# Mutational analysis of a minibinder against a ParA family protein

The target was a ParA family protein from Cytophagales, possibly a single domain of it. The binding site comprised a strand (Leu52 to Thr55), its flanking loops, and a helix bearing Leu67, Phe71 and Gln74. A 93-residue minibinder met this surface mainly through its third strand and first helix.

Target sequence: MKKLIFITQSKGGAGKSILSFLLAEKYKEAIILDMDDATKTTSLQLAYRKPLQITFLDSNNVIDRGLFNAFLEQISEAKAELIICDLGASISEQLPFYLSDVHEFLPHVLEELGIELQLYSIVGGANIFTQTMTYLDILVKSANGKFQLKVLKNEFYDFTSDQNQTLEKYGIKHNLEVIPFNISKDKNESTQNRIREVLKSGEGIANASIFSRMYFQNAIKNLAL

Starting binder sequence: KELIGKKLKIKTYRNKNNEKKVKVSFIKIYEDKGKIKEDKFEIIFTIDEDEEKKDEQDKQKIELALLLFDAFMKVFSSDGGKSTFIIEIEEIE

A model of the two together, with the target as the first chain:
């Protein structure tokens, strides 16, 4: 059974590239696909992992369903056992509509292909909570209980008490696992600058200073995925 | 903004690692309702010029990239007709 992970969120700045980085560091065996059709933050931060840059959007920036089907077929035939896709904003916006059309049969096709699809949707706090929760709600309803879906709580954002309660109740109501992630709790500017330097290096964490590396290693260890 | 220095850093990083990014594009040119249209897809992947140092994962990535390109090309080329197909291969920074 091959595992295929879609990191999906249409809101920019939600933390897709950070989550992609942590997963790539945790799962050294994964092949990383960068499907971001805008800025190339994930490809730059993950340069050391040599991501494939590809999209199944047509020239009108619309998901081509023929390409998507061909993509799944080639994933099923690949030797790799784990493939992580950082979806671009355009694909993320369209994915719920596609899933709503196909939720009755795509799970069976995926089983026949030997693919375990997991959808990871990021929720942020503070000023992006409403938008990221709205996307999650659209995705959950479109998936109609037919797809594995996990909520990634980006704790770089401060969640208000009401936001925490809303997310917790939502997760219980829809039987969703809510998994927190963050690189460092230390909001000190020097610490955050060192973290950004590691990310911008495109070299991963192996050659980072011991303190910077420990922040990432702890984040990876605590990532319950 | 933290992006100002990225171009210089990316260029130095690639030279240091003896790695090349390769872009392979498939371009379909066809007529639709009297208008010339262009559809394309592309894939970008990294190769290491030192073949003795390629590991199994690098081979799997390149194999997957070529499989995806071939499969996508077949989807685009299935129209039965009056299309021109162009394949471009370029080294990028």
């Amino acid at each position: 059974m091959k595992k295929l992970i879609f990191i999906t969120q249409s809101k920019g700045g939600a933390g897709k590239s950070i989550l992609s980085f942590l997963l790539a560091e945790k799962y050294k065996e994964a092949i990383i696909l960068d499907m971001d059709d805008a800025t190339k933050t994930t490809s730059l931060q993950l340069a050391y992992r040599k991501p494939l840059q590809i999209t199944f959007l047509d020239s009108n920036n619309v998901i081509d369903r023929g390409l998507f089907n061909a993509f799944l077929e080639q994933i099923s035939e690949a030797k790799a056992e784990l493939i992580i896709c950082d979806l671009g904003a355009s694909i993320s916006e369209q994915l719920p509509f596609y899933l709503s059309d196909v939720h009755e049969f795509l799970p069976h096709v995926l089983e026949e292909l030997g693919i375990e699809l997991q959808l990871y949707s990021i929720v942020g706090g503070a000023n992006i909570f409403t938008q990221t929760m709205t996307y999650l709600d659209i995705l959950v309803k479109s998936a109609n209980g037919k797809f594995q879906l996990k909520v990634l709580k980006n704790e770089f954002y401060d969640f208000t008490s009401d936001q925490n309660q809303t997310l917790e109740k939502y997760g219980i109501k829809h039987n969703l696992e809510v998994i927190p992630f963050n690189i460092s709790k230390d909001k000190n500017e020097s610490t955050q600058n060192r973290i950004r330097e590691v990310l911008k290096s495109g070299e991963g964490i192996a050659n980072a200073s011991i303190f910077s590396r420990m922040y990432f290693q702890n984040a990876i260890k605590n990532l319950a995925l | 903004k933290e992006l100002i220095g990225k171009k210089l850093k990316i260029k130095t990083y690639r030279n240091k690692n003896n790695e090349k990014k390769v872009k392979v594009s498939f371009i379909k040119i066809y007529e639709d309702k009297g208008k010339i249209k262009e559809d394309k897809f592309e894939i970008i992947f990294t190769i290491d010029e030192d073949e003795e140092k390629k590991d199994e994962q690098d081979k799997q990535k390149i194999e997957l990239a070529l499989l995806l390109f071939d499969a996508f090309m077949k989807v685009f080329s299935s129209d039965g007709g009056k299309s021109t197909f162009i394949i471009e291969i370029e080294e990028i920074e």

All structures and binding outcomes described here were computational predictions, not measurements. Each mutant was made from, and compared with, the running best, initially the starting design. Mutations and residues belong to the binder unless marked as the target's.

## 1. F45V

Phe45, in the third strand, only grazed target Pro51 and Leu52. Predicted binding was essentially unchanged with valine, and the running best stood. Val45 rested against target Leu52, suggesting that a smaller hydrophobic side chain sufficed.

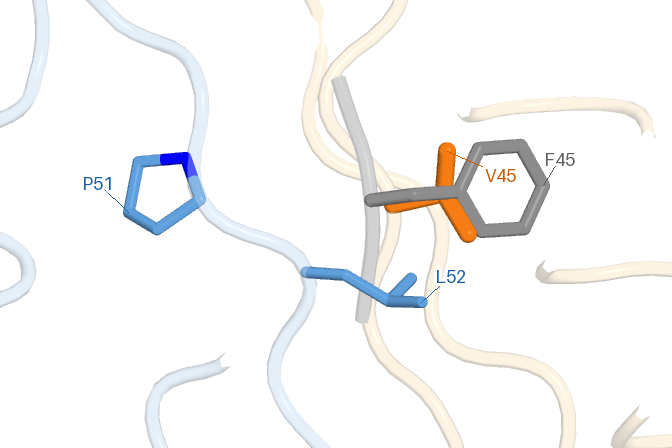
F45V beside target Pro51 and Leu52, with the old side chain gray, the new one orange and target residues blue. Throughout, dashed lines are the polar contacts of just the one model drawn; the discussion ignores those that don't recur across predictions.

## 2. D39E

Asp39, in the same strand, hydrogen-bonded to target Ser59. Lengthening it made no appreciable difference to predicted binding and was not adopted. Glu39 had no persistent target contact, so that bond appeared dispensable.

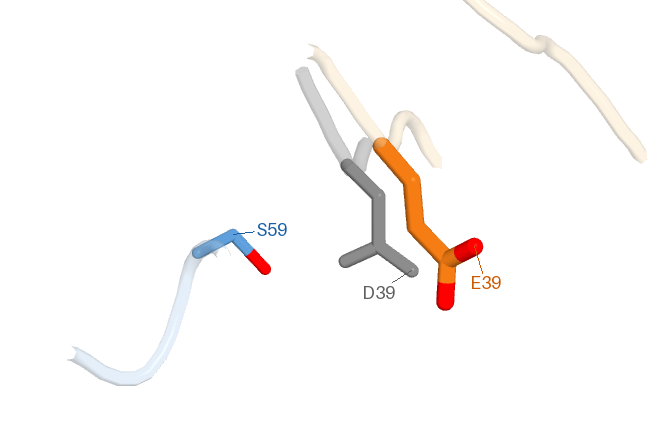
D39E beside target Ser59.

## 3. L64K + A71L

In the first helix, Leu64 nestled among target Ile31, Leu52, Gln74 and Ile75, while Ala71 touched target Gln74. The pair was predicted to impair binding severely and was discarded. No reliable binding geometry emerged. Burying a charge at position 64 or crowding the interface at 71 could each have been responsible.

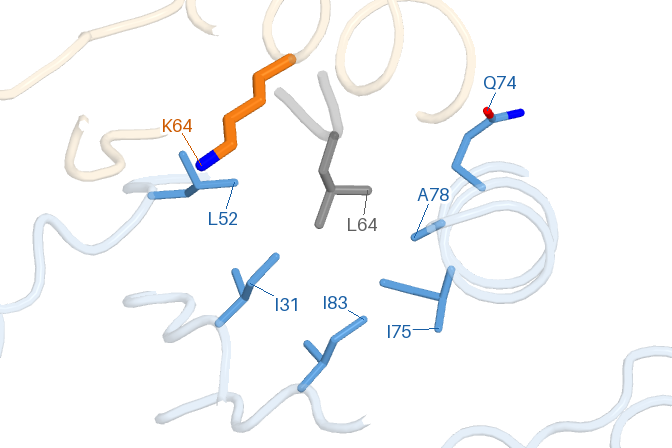
L64K, overlaid on the earlier design's pose, among target Ile31, Leu52, Gln74 and Ile75.

## 4. L68I

Leu68 projected from the helix toward target Ile54, Phe71 and Gln74. Isoleucine was predicted to improve binding, and this mutant became the running best. Ile68 still met target Ile54 and Phe71, though not Gln74. Elsewhere, Lys37 gained a hydrogen bond to target Asn60, Asp39 approached target Asp58, and Ile43 left target Ile54. Branching nearer the backbone may have fitted this hydrophobic patch better, but the contacts offered no clear explanation.

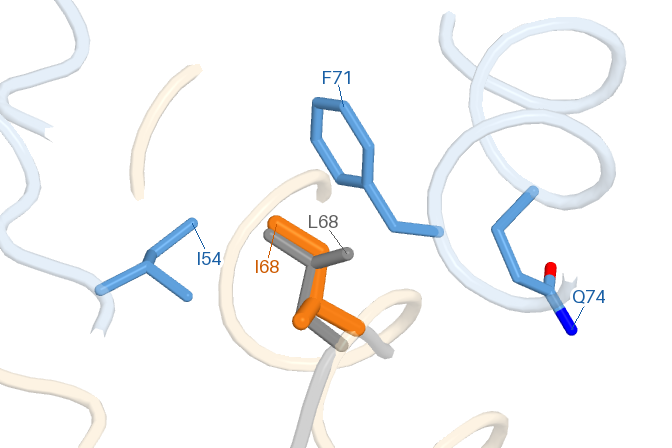
L68I with target Ile54, Phe71 and Gln74.

## 5. D39N + E42K

Asp39 lay against the like-charged target Asp58 and hydrogen-bonded to target Ser59, while the Glu42 backbone paired with target Thr55. Predicted binding was far weaker for the double mutant, which was rejected. Asn39 still touched target Asp58 but lost the bonding to target Ser59, and Lys42 no longer paired with target Thr55. Disrupted strand pairing was a plausible cause, although neither mutation could be singled out.

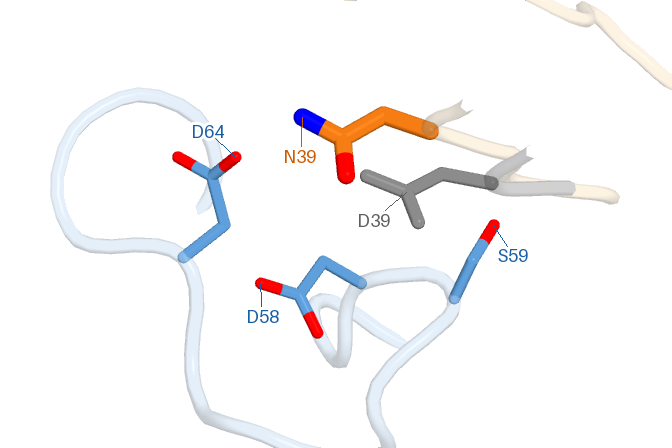
D39N near target Asp58, Ser59 and Asp64.

## 6. I43R

Ile43, in the third strand, made only glancing contact with target Gln53. Arginine was predicted to impair binding greatly and was not kept. The mutant could not be placed on the target with confidence. Since Ile43 had touched target Ile54 in the starting design, a long, charged side chain may have intruded on hydrophobic packing beside the paired strands.

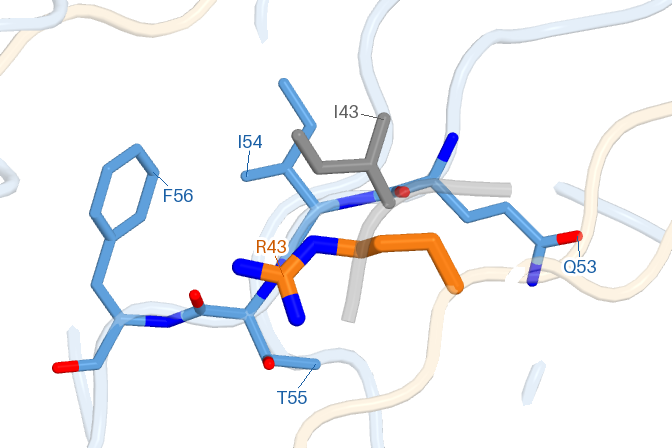
I43R, overlaid on the earlier design's pose, beside target Gln53 to Phe56.

## 7. Q57V + F72W

In the helix, Gln57 hydrogen-bonded to the target backbone from Lys28 to Ala30, and Phe72 lay against target Ile54, Phe56 and Leu67. Predicted binding was stronger, and both mutations entered the running best. Val57 traded its predecessor's hydrogen bonds for packing against target Glu29. Trp72 kept the hydrophobic contacts and added a hydrogen bond to the backbone of target Leu67, while Lys61 gained contacts with target Lys50 and Leu52. An indole, which offers both a broad ring and a donor, plausibly suited this patch, but its contribution was not isolated.

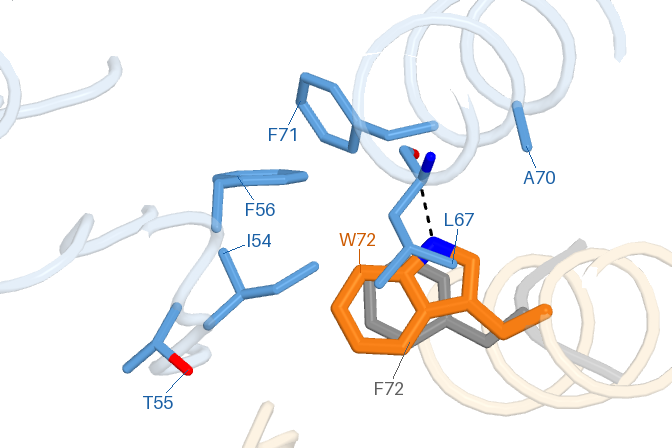
F72W among target Ile54, Phe56, Leu67 and Phe71.

## 8. F76K

Phe76, further along the helix, touched target Leu67. Lysine left predicted binding about the same, so the running best was retained. Lys76 still reached target Leu67 and formed a salt bridge with target Asp64, while Asp39 lost contact with target Asp58. The position seemed peripheral enough to accept either a ring or a charge.

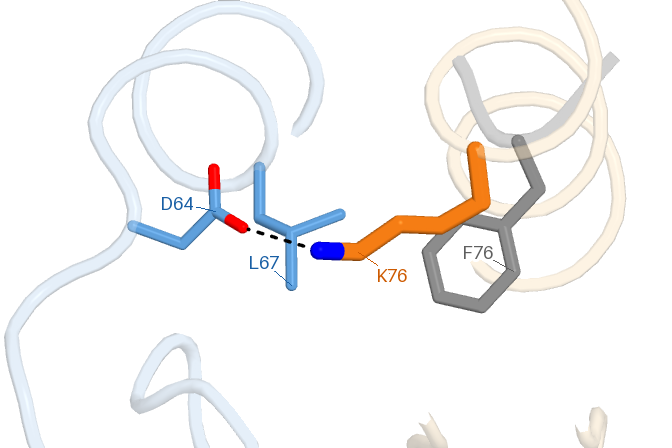
F76K with target Asp64 and Leu67.

## 9. E42S + I44T

Glu42 and Ile44 paired through their backbones with target Thr55 and Gln53, respectively, and Ile44 also leaned against the latter. This mutant was predicted to bind about as well as the running best and was set aside. The pairing survived; Ser42 added a side-chain hydrogen bond to target Thr55, while Thr44 lost the packing against target Gln53. Backbone bonding probably mattered more than these side-chain contacts.

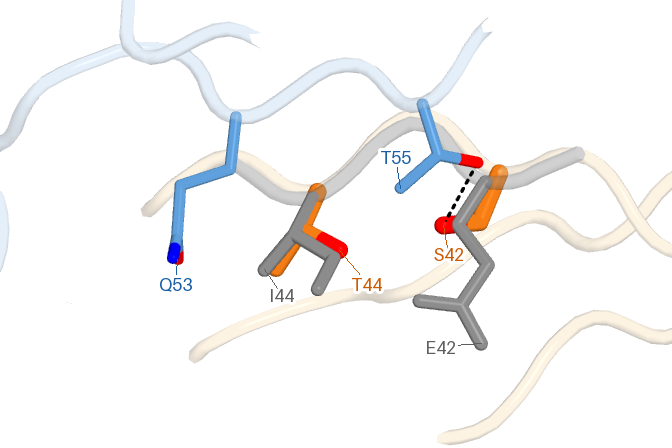
E42S + I44T opposite target Gln53 and Thr55.

## 10. I43E + K61T

Ile43 brushed target Leu52, Gln53 and Ile54. The helix residue Lys61 lay along target Ile31, Lys50 and Leu52, hydrogen-bonding to the backbone of target Arg49 and Lys50. Together the mutations were predicted to impair binding sharply, and they were dropped. No dependable complex was obtained. Threonine was probably too short to replace the lysine, and position 43 had again received a charge; either might have sufficed.

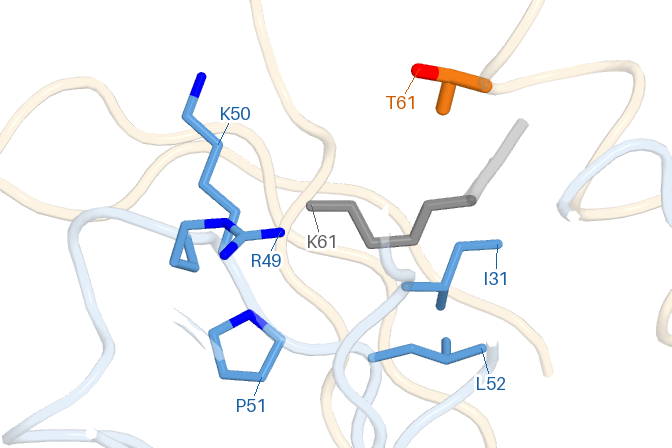
K61T, overlaid on the earlier design's pose, near target Ile31 and Arg49 to Leu52.

## 11. I44T + T84I

Ile44 paired with and rested against target Gln53, whereas Thr84, in a loop, had no lasting target contact. The combination was predicted to improve binding and became the running best. Thr44 preserved the contacts with target Gln53, and Ile84 remained off the interface. Lys37 lost its bond to target Asn60, and Phe76 left target Leu67. These contacts did not explain the gain, nor could it be assigned to one mutation.

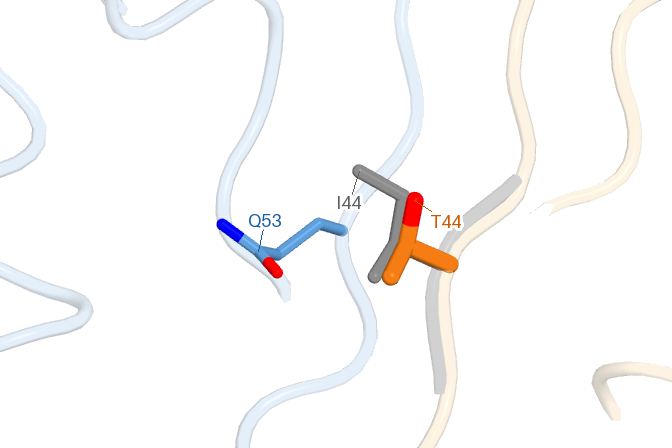
I44T opposite target Gln53.

## 12. F41Y + E42K

Phe41, in the third strand, sat among target Phe56, Leu57, Asp58, Asp64 and Leu67, and Glu42 paired with target Thr55. Predicted binding became much weaker, and the running best stood. Tyr41 kept its neighbours and hydrogen-bonded to target Asp64. Lys42 retained backbone pairing but lost the bond from its backbone to the target Thr55 side chain, and Lys61 lost contact with target Arg49 and Leu52. The mutations may have shifted the binder's seating.

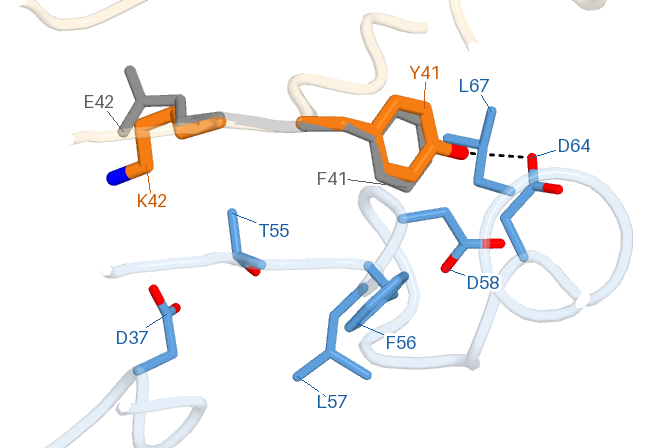
F41Y + E42K with target Thr55 to Asp58, Asp64 and Leu67.

## 13. F41Y + F76K

Phe41 occupied the same pocket, while Phe76 now had no stable target contact. This pair was predicted to impair binding and was not carried forward. Lys76 again reached target Asp64 and Leu67, but Tyr41 retained contact only with target Leu67. Because F76K had been neutral in an earlier background, suspicion fell on the tyrosine.

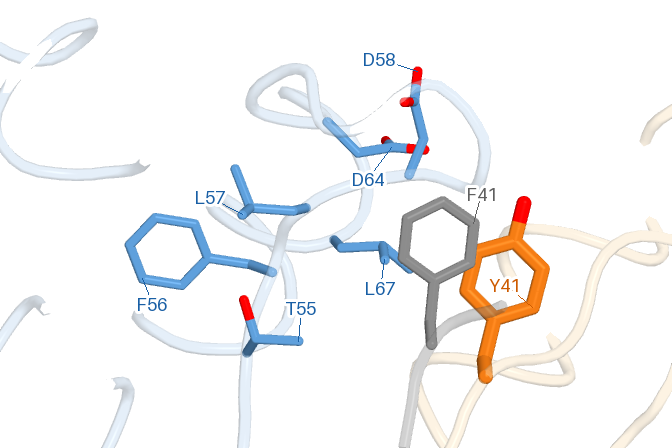
F41Y near target Phe56 to Asp58, Asp64 and Leu67.

## 14. E42K

Glu42, whose backbone bonded to both the backbone and side chain of target Thr55, was here mutated alone. Predicted binding was weaker, and the running best was unchanged. Lys42 lay against target Thr55 and stayed paired, but lost the bond to its side chain. Serine had preserved that bond, implicating the lysine rather than the removal of an acid. The milder decline than with F41Y + E42K suggested that tyrosine had added its own cost.

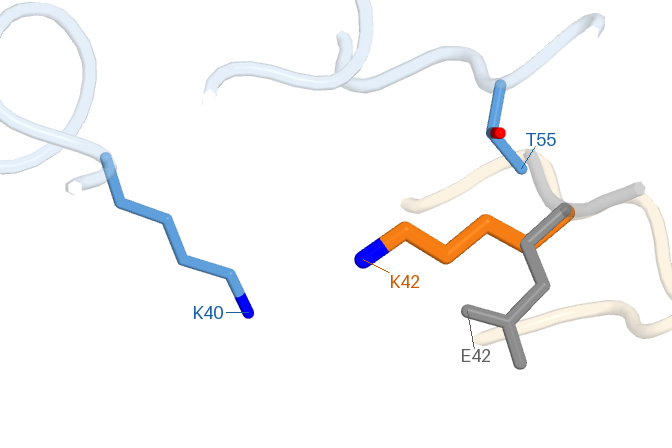
E42K with target Lys40 and Thr55.

## 15. D39N + F41Y

Asp39 touched target Asp58 and bonded to target Ser59, while Phe41 lay in the adjacent pocket. The mutant was predicted to bind more weakly and was rejected. Asn39 kept those contacts without the like-charge clash, and Tyr41 again bonded to target Asp64. The contacts thus did not explain the decline, although the cost of partly burying a hydroxyl would fit every Tyr41 mutant.

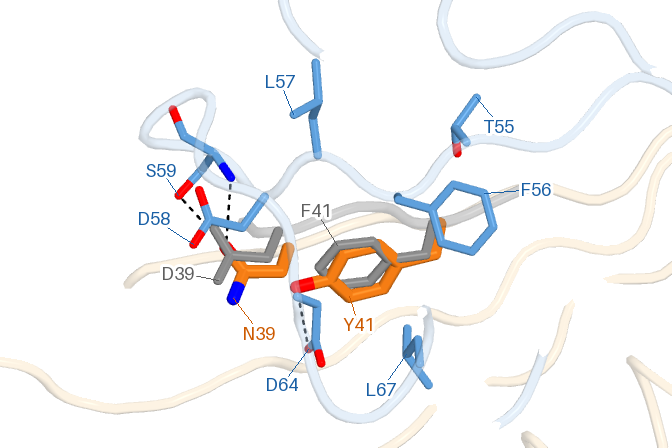
D39N + F41Y with target Phe56 to Ser59, Asp64 and Leu67.

## 16. E19D + Q60N

Glu19, in the second strand, skimmed target Lys50, and the helix residue Gln60 touched target Lys79 and Ala80. Shortening both was predicted to impair binding, and neither mutation was kept. Asp19 remained marginal, while Asn60 reached target Lys79 but not Ala80. Lost reach at position 60 was a possible, unisolated cause.

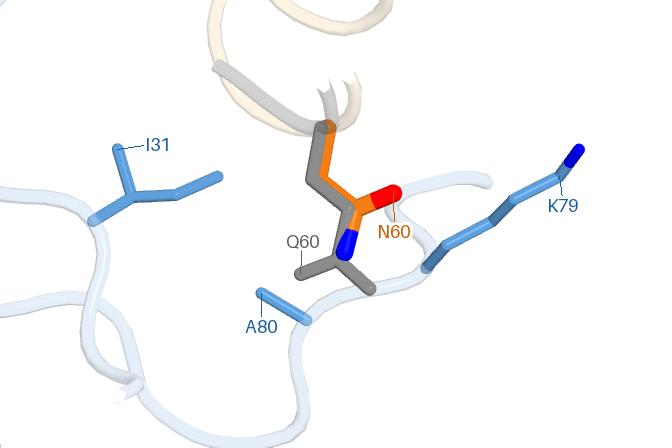
Q60N near target Ile31, Lys79 and Ala80.

## The resulting design and the target's preferences

The overall best design, mutant 11, carried I44T, Q57V, L68I, F72W and T84I. Its predicted binding was far stronger than that of the starting design, and its interface was modelled with confidence.

Its sequence: KELIGKKLKIKTYRNKNNEKKVKVSFIKIYEDKGKIKEDKFEITFTIDEDEEKKDEVDKQKIELALLIFDAWMKVFSSDGGKSIFIIEIEEIE

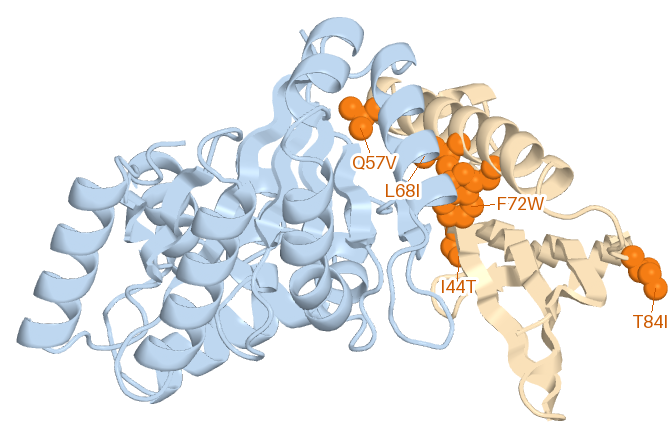
The final complex, with the target pale blue, the binder pale orange and side chains differing from the start as orange spheres.

The predictions favored a binder strand paired with target Gln53 and Thr55 through positions 44 and 42, where small polar side chains were tolerated. Beside it, they favored phenylalanine at 41 and isoleucine at 43, while 45 accepted phenylalanine or valine. On the helix, the best design placed Leu64 against target Ile31, Leu52 and Ile75, Ile68 against target Phe71, and Trp72 against target Ile54, Phe56 and Leu67. It also retained the long Lys61 and Gln60 and the small Ala71, though these were only tested in pairs.

The predictions disfavored lysine at 42 and arginine at 43, as well as combinations containing tyrosine at 41, glutamate at 43 or lysine at 64. Added polar bonds at positions 41, 42 and 76 brought no evident gain. What they favored overall was intact strand pairing beside a closely fitted hydrophobic core, with charges kept to its rim.